A tryptophan on a loop of the target, an alanine acetyltransferase from the Terrabacteria group, marks one edge of the site. Nearby strands offer hydrophobic side chains, arginines and backbone groups to a 64-residue minibinder. All structures and binding effects described here are computed, and none has been tested by experiment.

Target: MLMQGQAVYTRILLHSDAEALWRLKTENRGFFQPFEPVQDEASYTREAVKEYISHSLAEQEQGGSFSFGIFTPDDELIGRVRLSCIVRGAWQNANLGYMLAERWNGRGLMTEAVGLTLKFAFEHANLHRVQAGIMPHNLGSQRVAEKNGMRFEGLAERYLRIAGVWEDHRIYAITAEEWRERRSAAG

Starting binder: MLEIIKEVFKDYGSPVHRVIYAYDEDGVTYYKVLLEDGRVFLVGFDEKNRLVYMRQLDPLEPAQ

A model of the two together, with the target as the first chain:
Amino acid sequence: MLMQGQAVYTRILLHSDAEALWRLKTENRGFFQPFEPVQDEASYTREAVKEYISHSLAEQEQGGSFSFGIFTPDDELIGRVRLSCIVRGAWQNANLGYMLAERWNGRGLMTEAVGLTLKFAFEHANLHRVQAGIMPHNLGSQRVAEKNGMRFEGLAERYLRIAGVWEDHRIYAITAEEWRERRSAAG
Amino acid sequence: MLEIIKEVFKDYGSPVHRVIYAYDEDGVTYYKVLLEDGRVFLVGFDEKNRLVYMRQLDPLEPAQ
């Protein structure tokens, strides 16, 4: 499934994306490291990246997660957006995670990619709710969530271990009703 | 319920870090359980607090 935006498009990461994903991860390692769980050296190999893609495709087949690449019109992979930790039943909830290569920040690209991913979540994956945990000092990421209509719901103290430390996260969320209301208002 | 959930995971090699209520359905109460090593599970307990459902989920990823 390819979702076309104005400045970027998103689609599910495929086996053919392994080299590009490996480059994204290794070339931005220092920039990403303060915002992610500690990763060992083995995770930065081409083999580990291939395994990640294989796992992601298997999870997608069962509806357990959806891993999208963010691409320029020239088909350069510049980032990732993922719906994960999906719970169905009465909740119909997914966790939203995202990252963008350092040199592409500050141009509204992640805001657009998240918007495309929310469209997928509510129109194709039939989710009711999408949430994201964002560290309090990450003001750029909070603005991305807010620009997509996600509401602050509260502080989750010591929510995830990031760079070796249990970090607080601000929880932002949006429901299908809110997303549809925003879409209707925009015309 | 935290103590019952901790007992379920006592032999998993990592302590329970956080329990998040998810929902109730058909007499079963569901929770997300985050272990300190990053593993995430969905668990369900019946009205007698017996474990009747367990599935490992993909880890939570932060929004950067």
């Amino acid at each position: 499934m390819l979702m076309q935006g104005q400045a970027v498009y998103t689609r599910i990461l495929l086996h053919s994306d392994a080299e590009a994903l490996w480059r994204l991860k290794t070339e931005n390692r220092g920039f990403f490291q303060p915002f992610e769980p500690v990763q060992d050296e083995a995770s930065y190999t081409r083999e580990a990246v291939k395994e990640y893609i294989s796992h992601s495709l298997a999870e997608q087949e069962q509806g357990g997660s959806f891993s999208f690449g963010i691409f320029t019109p020239d088909d350069e992979l510049i980032g990732r957006v993922r719906l994960s930790c999906i719970v169905r039943g009465a909740w119909q909830n997914a966790n939203l995670g995202y990252m963008l290569a350092e040199r592409w920040n500050g141009r509204g690209l992640m805001t657009e990619a998240v918007g495309l991913t929310l469209k997928f979540a509510f129109e194709h994956a039939n989710l009711h709710r999408v949430q994201a945990g964002i560290m309090p000092h990450n003001l750029g990421s909070q603005r991305v969530a807010e620009k997509n209509g996600m509401r602050f719901e509260g502080l989750a103290e010591r929510y995830l271990r990031i760079a070796g430390v249990w970090e607080d996260h601000r929880i932002y969320a949006i429901t299908a009703e809110e997303w549809r209301e925003r879409r209707s208002a925009a015309g | 319920m935290l103590e019952i959930i901790k007992e379920v995971f006592k032999d998993y090699g990592s302590p329970v870090h956080r329990v998040i209520y998810a929902y109730d359905e058909d007499g079963v109460t569901y929770y997300k359980v985050l272990l300190e090593d990053g593993r995430v599970f969905l668990v369900g307990f019946d009205e007698k607090n017996r474990l009747v459902y367990m599935r490992q989920l993909d880890p939570l990823e932060p929004a950067q």

The binder meets the target with its strands and its C-terminal tail. Each round makes three replacements in the current lead, initially the starting binder.

## Round 1: Positions 18, 36 and 55

The replacements are Arg18 to Met, Glu36 to Tyr and Arg55 to Trp. Arg18 hydrogen-bonds to the target's Glu157 backbone and lies against its Tyr159, Glu36 touches its Trp166, and Arg55 has no lasting contact.

When these are introduced, the predicted complex is much weaker, with no reliable placement of the binder. Methionine's inability to donate a side-chain hydrogen bond may contribute.

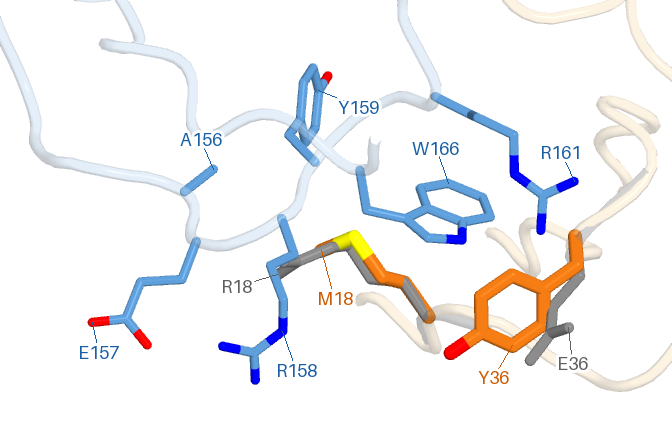
Arg18 to Met and Glu36 to Tyr, overlaid on the lead near target Glu157, Tyr159 and Trp166, with old side chains gray, new ones orange and target residues blue. In every panel, a dashed line is a polar contact in that particular model; a bond that most other predictions lack is treated as absent in the text.

## Round 2: Positions 40, 60 and 63

Val40 to Ser and Leu60 to Met alter two neighbors of the target's Cys85; Leu60 also reaches its Asn95, Tyr159 and Leu160. Ala63 to Thr alters a tail residue beside target Tyr98 and Ile134, whose backbone bonds to Gly133 and Ser141.

Introducing them sharply lowers predicted affinity and leaves the binding geometry uncertain. Serine and threonine may bring hydroxyls into places better suited to nonpolar groups.

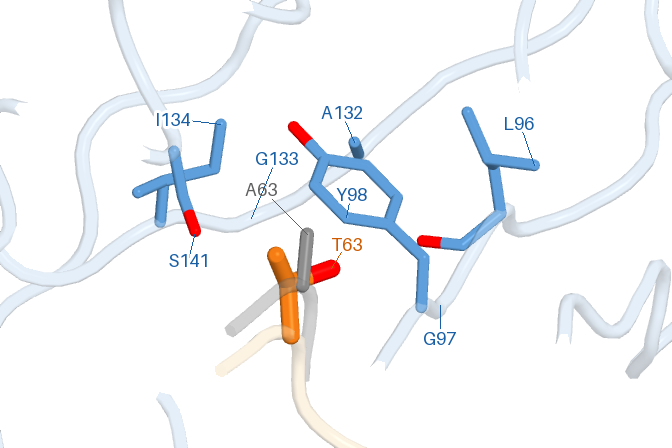
Ala63 to Thr near target Tyr98, Gly133, Ile134 and Ser141.

## Round 3: Positions 23, 58 and 64

This round makes Tyr23 to Leu, Asp58 to Arg and Gln64 to Ile. Tyr23 covers the target's Val87, Gly89, Ala90 and Trp91. Asp58 forms a salt bridge with target Arg82 and hydrogen-bonds to His55 and Ser65, despite the like-charged Glu59 nearby. Gln64 rests against target Phe35 and Met99, its backbone bonded to Tyr98 and Asn138.

The modelled verdict is a far worse binder, with no dependable fit. Putting a positive charge opposite Arg82 is one plausible cause.

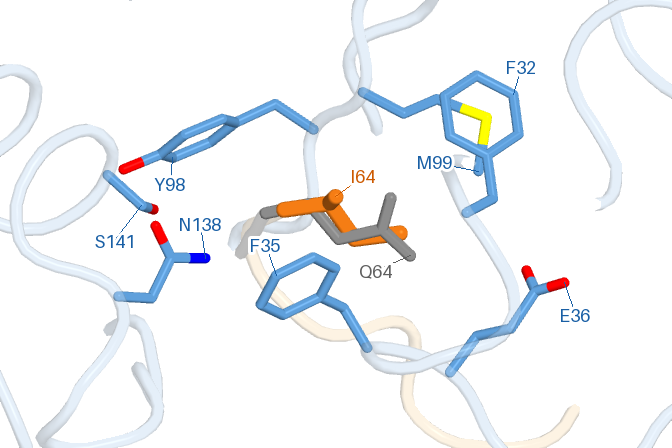
Gln64 to Ile near target Phe35, Tyr98, Met99 and Asn138.

## Round 4: Positions 17, 24 and 42

His17 to Phe comes with Asp24 to Gly and Leu42 to Tyr. His17 hydrogen-bonds to the target's Arg158 backbone and touches its Trp166. Leu42 meets target Val87, while Asp24 has no steady partner.

With these in place, the complex is predicted to be much weaker and is poorly defined. Phenylalanine lacks histidine's hydrogen-bonding nitrogens, and glycine may loosen the binder's first strand.

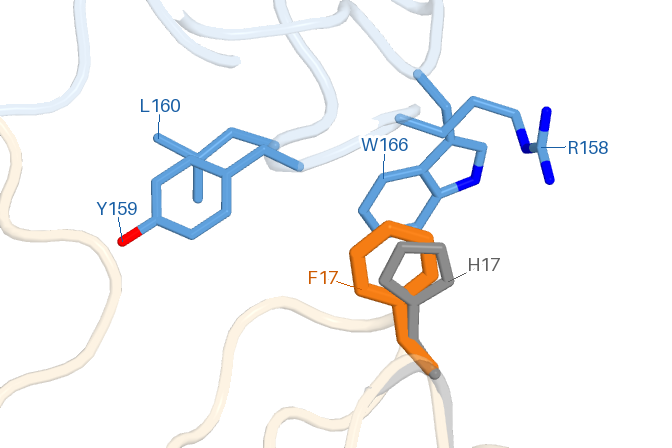
His17 to Phe, overlaid on the lead near target Arg158 and Trp166.

## Round 5: Positions 36, 58 and 61

Glu36 to Met, Asp58 to Tyr and Glu61 to Ser remove three acids. Glu36 touches the target's Trp166, while Asp58 and Glu61 both pair with its Arg82.

Introducing the set greatly reduces expected affinity, and no convincing complex emerges. Neither tyrosine nor serine can form a salt bridge, so Arg82 probably goes without charge compensation.

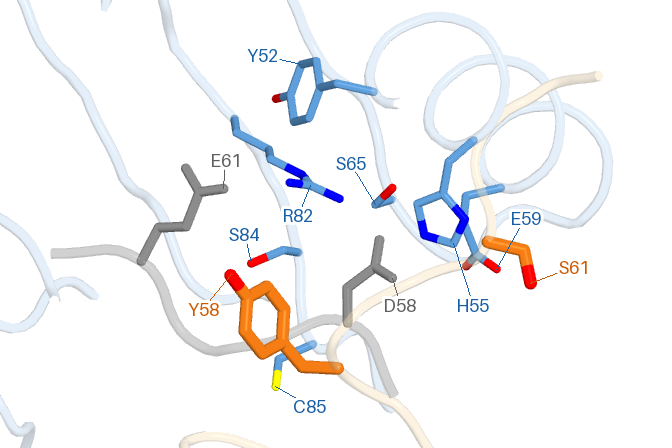
Asp58 to Tyr and Glu61 to Ser, overlaid on the lead near target His55, Ser65 and Arg82.

## Round 6: Positions 55, 57 and 63

The replacements are Arg55 to Ile, Leu57 to Ser and Ala63 to Ile. Arg55 has no regular target contact, Leu57 leans on the target's Cys85, and Ala63 sits by its Tyr98 and Ile134.

This variant is probably a far worse binder, and the model cannot place it reliably. Serine would cover less of Cys85, and isoleucine may be too long for position 63.

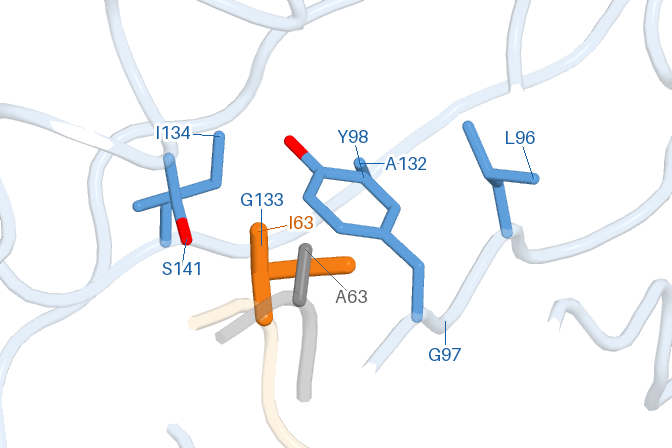
Ala63 to Ile near target Tyr98, Gly133 and Ile134.

## Round 7: Positions 23, 34 and 62

Tyr23 to Asp changes the ring over the target's Val87 loop, and Leu34 to Glu a residue that grazes its Tyr159. Pro62 to Ile changes a contact with target Leu160 and Ile162, where the binder's backbone bonds to Tyr98.

When these are introduced, predicted binding is much weaker, with no settled arrangement. The new acids may suit their largely nonpolar surroundings poorly, and losing proline may make the tail more flexible.

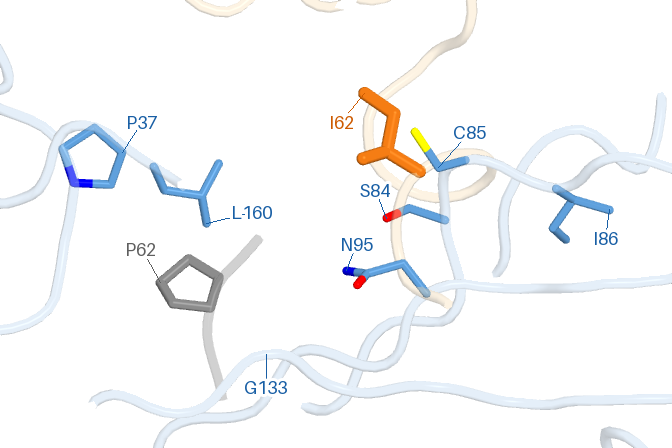
Pro62 to Ile, overlaid on the lead near target Asn95, Gly133 and Leu160.

## Round 8: Positions 18, 23 and 60

Here Arg18 to Glu joins Tyr23 to Lys and Leu60 to Met. The original residues touch the target's Glu157 and Tyr159, its Val87 loop, and its Cys85 and Leu160, respectively.

Introducing them causes a large drop in computed affinity, leaving the binder's position unresolved. Glutamate cannot donate arginine's hydrogen bond, and lysine offers no flat ring to the loop; either could matter.

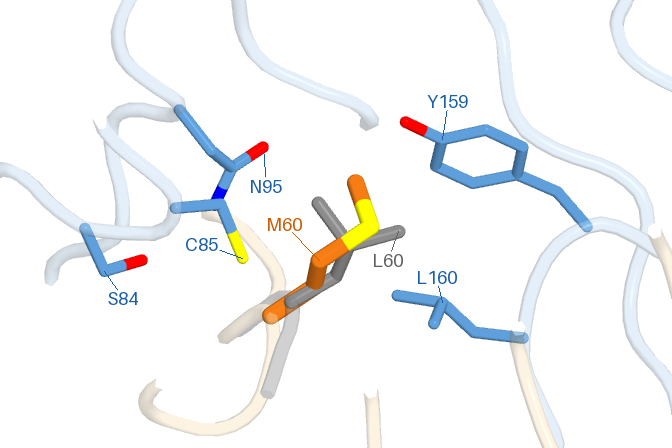
Leu60 to Met near target Cys85, Asn95, Tyr159 and Leu160.

## Round 9: Positions 32, 34 and 60

The set is Lys32 to Val, Leu34 to Val and Leu60 to Phe. Lys32 hydrogen-bonds to the target's Cys85 backbone and lies along its Val87 and Trp91. Leu34 brushes target Tyr159, which Leu60 also touches.

The prediction is a roughly neutral change, and the current lead stays. Val32 loses the hydrogen bond and only skims Val87 and Trp91. Phe60 keeps target Cys85, Asn95 and Leu160, but neither it nor Val34 holds Tyr159. The lost contacts thus seem dispensable, unless something offsets them.

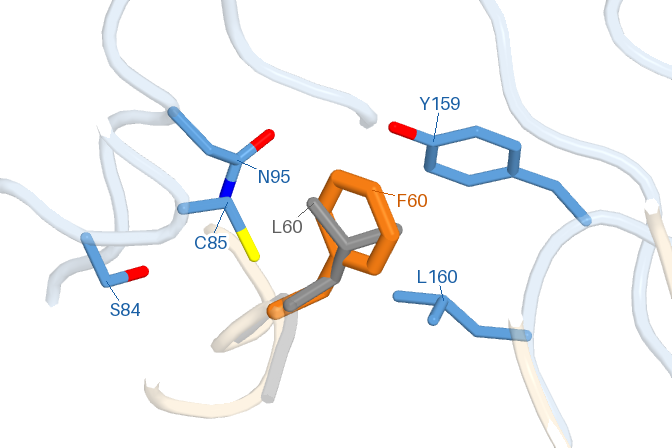
Leu60 to Phe near target Cys85, Asn95, Tyr159 and Leu160.

## Round 10: Positions 57, 59 and 63

Leu57 to Ile, Pro59 to Val and Ala63 to Gly all affect the tail. Leu57 touches the target's Cys85, Pro59's backbone bonds to its Ser84, and Ala63's methyl group meets its Tyr98 and Ile134.

With these introduced, the modelled complex is far weaker and has no trustworthy geometry. Removing proline and adding glycine could raise the cost of ordering the tail.

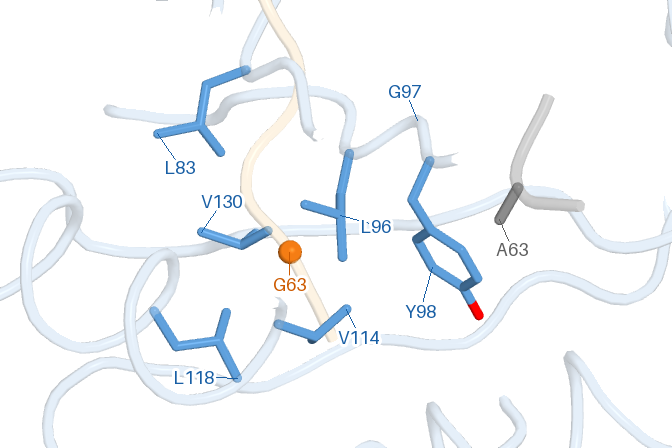
Ala63 to Gly, overlaid on the lead near target Leu96, Gly97 and Tyr98.

## Round 11: Positions 23, 61 and 63

The replacements are Tyr23 to Trp, Glu61 to Gln and Ala63 to Val. The old residues meet the target's Val87 loop, its Arg82, and its Tyr98 and Ile134, respectively.

Introducing them strongly decreases predicted affinity, and the binder finds no clear seat. Glutamine lacks the charge for the Arg82 salt bridge, and tryptophan may crowd the loop, but neither effect is isolated.

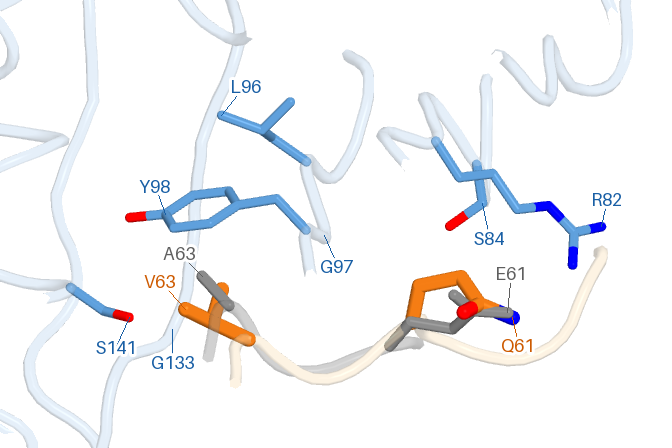
Ala63 to Val and Glu61 to Gln near target Arg82, Tyr98 and Gly133.

## Round 12: Positions 60, 63 and 64

Leu60 to Ile, Ala63 to Val and Gln64 to His are made together. Leu60 touches the target's Cys85, Asn95, Tyr159 and Leu160; Ala63 its Tyr98, Gly133, Ile134 and Ser141; and Gln64 its Phe35, Tyr98, Met99 and Asn138.

The result is predicted to be a far better binder, and it becomes the current lead. His64 retains glutamine's contacts, reaches target Phe32, and adds hydrogen bonds to the target's Glu36 and Tyr98 backbone. Ile60 keeps only Cys85 and Leu160, while Val63 keeps Tyr98 and Ile134 but loses the backbone bonds.

A ring that both packs and hydrogen-bonds plausibly suits this partly aromatic, partly polar pocket, although the credit cannot be divided. Val63 is evidently tolerated here, which suggests that round 11 suffered from its other replacements.

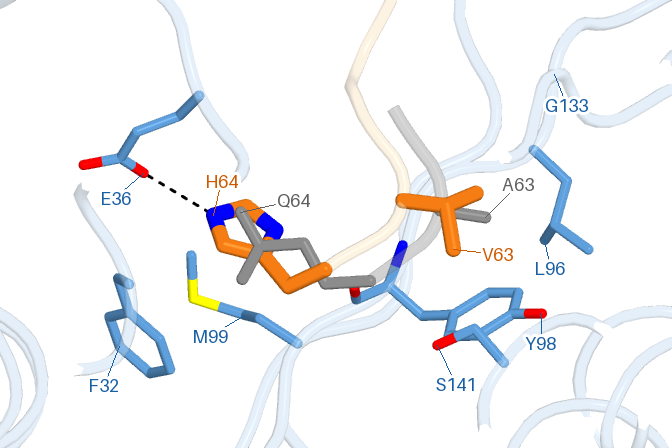
Gln64 to His and Ala63 to Val near target Phe32, Glu36, Tyr98 and Met99.

## Round 13: Positions 23, 32 and 42

This round makes Tyr23 to Phe, Lys32 to Leu and Leu42 to Gln. In the current lead all three touch the target's Val87; Tyr23 also covers its Gly89 and Ala90, and Lys32 its Trp91.

When these are introduced, the predicted complex is tighter, and all three are carried forward. Phe23 additionally reaches target Arg88, while Leu32 and Gln42 keep their predecessors' partners. Shedding a hydroxyl and a charge may make this patch easier to bury, though the contacts change too little to explain the gain.

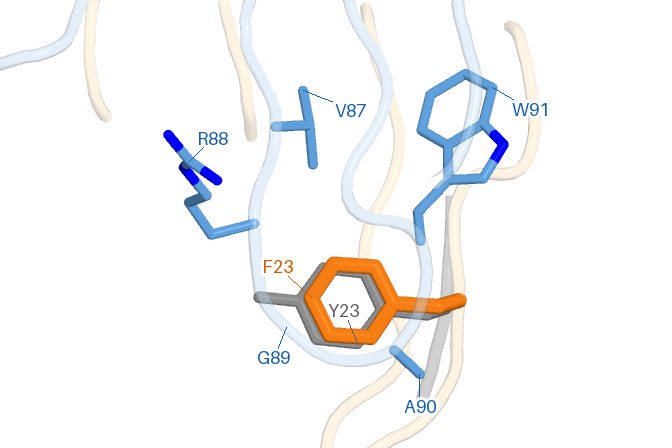
Tyr23 to Phe near target Val87, Arg88, Gly89, Ala90 and Trp91.

## Round 14: Positions 17, 42 and 58

His17 to Trp accompanies Gln42 to Ile and Asp58 to Tyr. His17 meets the target's Arg158 backbone and Trp166, Gln42 its Val87, and Asp58 its His55, Ser65 and Arg82.

Introducing these lowers expected affinity steeply, with no credible binding mode. The loss of Asp58's salt bridge is again a suspect, as is tryptophan's bulk.

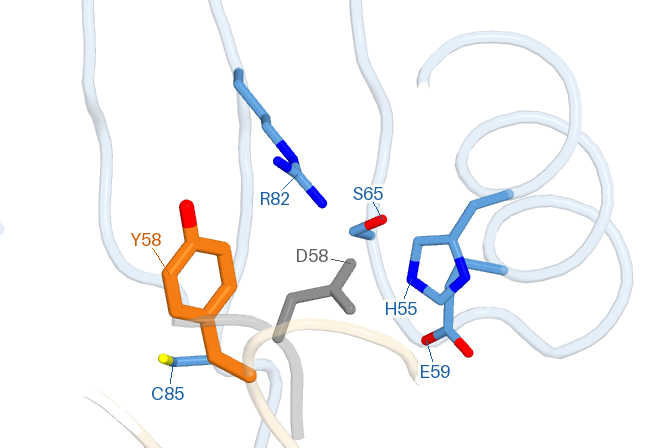
Asp58 to Tyr, overlaid on the lead near target His55, Ser65 and Arg82.

## Round 15: Positions 42, 58 and 61

The replacements are Gln42 to Leu, Asp58 to Trp and Glu61 to Ser. Gln42 touches the target's Val87, Asp58 pairs with its Arg82, and Glu61 now bridges its Arg80 and Arg82.

The model indicates a far worse binder that it cannot position with confidence. Earlier leads accommodated Leu42, so removing both acids is the likelier cause.

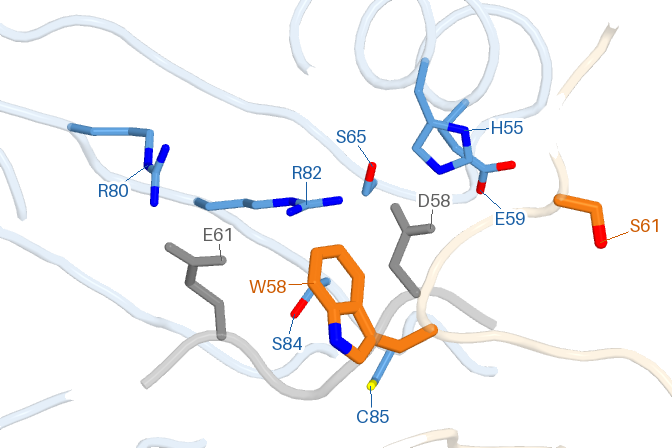
Asp58 to Trp and Glu61 to Ser, overlaid on the lead near target His55, Arg80 and Arg82.

## What the target favors

The best design comes from round 13 and is predicted to bind far better than the start. It carries Phe23, Leu32, Gln42, Ile60, Val63 and His64.

Final binder: MLEIIKEVFKDYGSPVHRVIYAFDEDGVTYYLVLLEDGRVFQVGFDEKNRLVYMRQLDPIEPVH

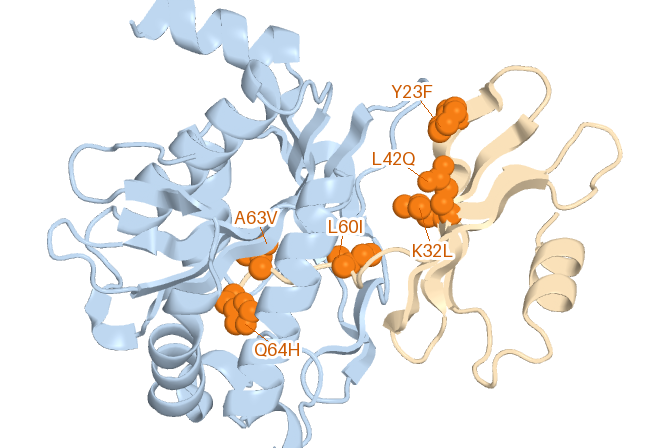
The whole final complex, with the target pale blue, the binder pale orange and side chains that differ from the start as orange spheres.

The predictions favor acids at binder positions 58 and 61, facing the target's Arg82 and Arg80. Further along the tail they favor a hydrophobic residue at 60 against target Cys85 and Leu160, a compact nonpolar one at 63 against Tyr98 and Ile134, and histidine at 64 between the aromatic rings and Glu36. Pro62 and His64 also pair their backbones with target Tyr98.

On the binder's strands, the predictions favor phenylalanine at 23 and leucine at 32 over the target's Val87 to Trp91 loop, with glutamine accepted at 42. His17 and Arg18 supply hydrogen bonds to the target's backbone.

Because replacements always came in groups, the cautions are inferences. The predictions argue against removing either tail acid, putting a charge at 23, giving up the hydrogen bonds at 17 and 18, or replacing the tail's prolines.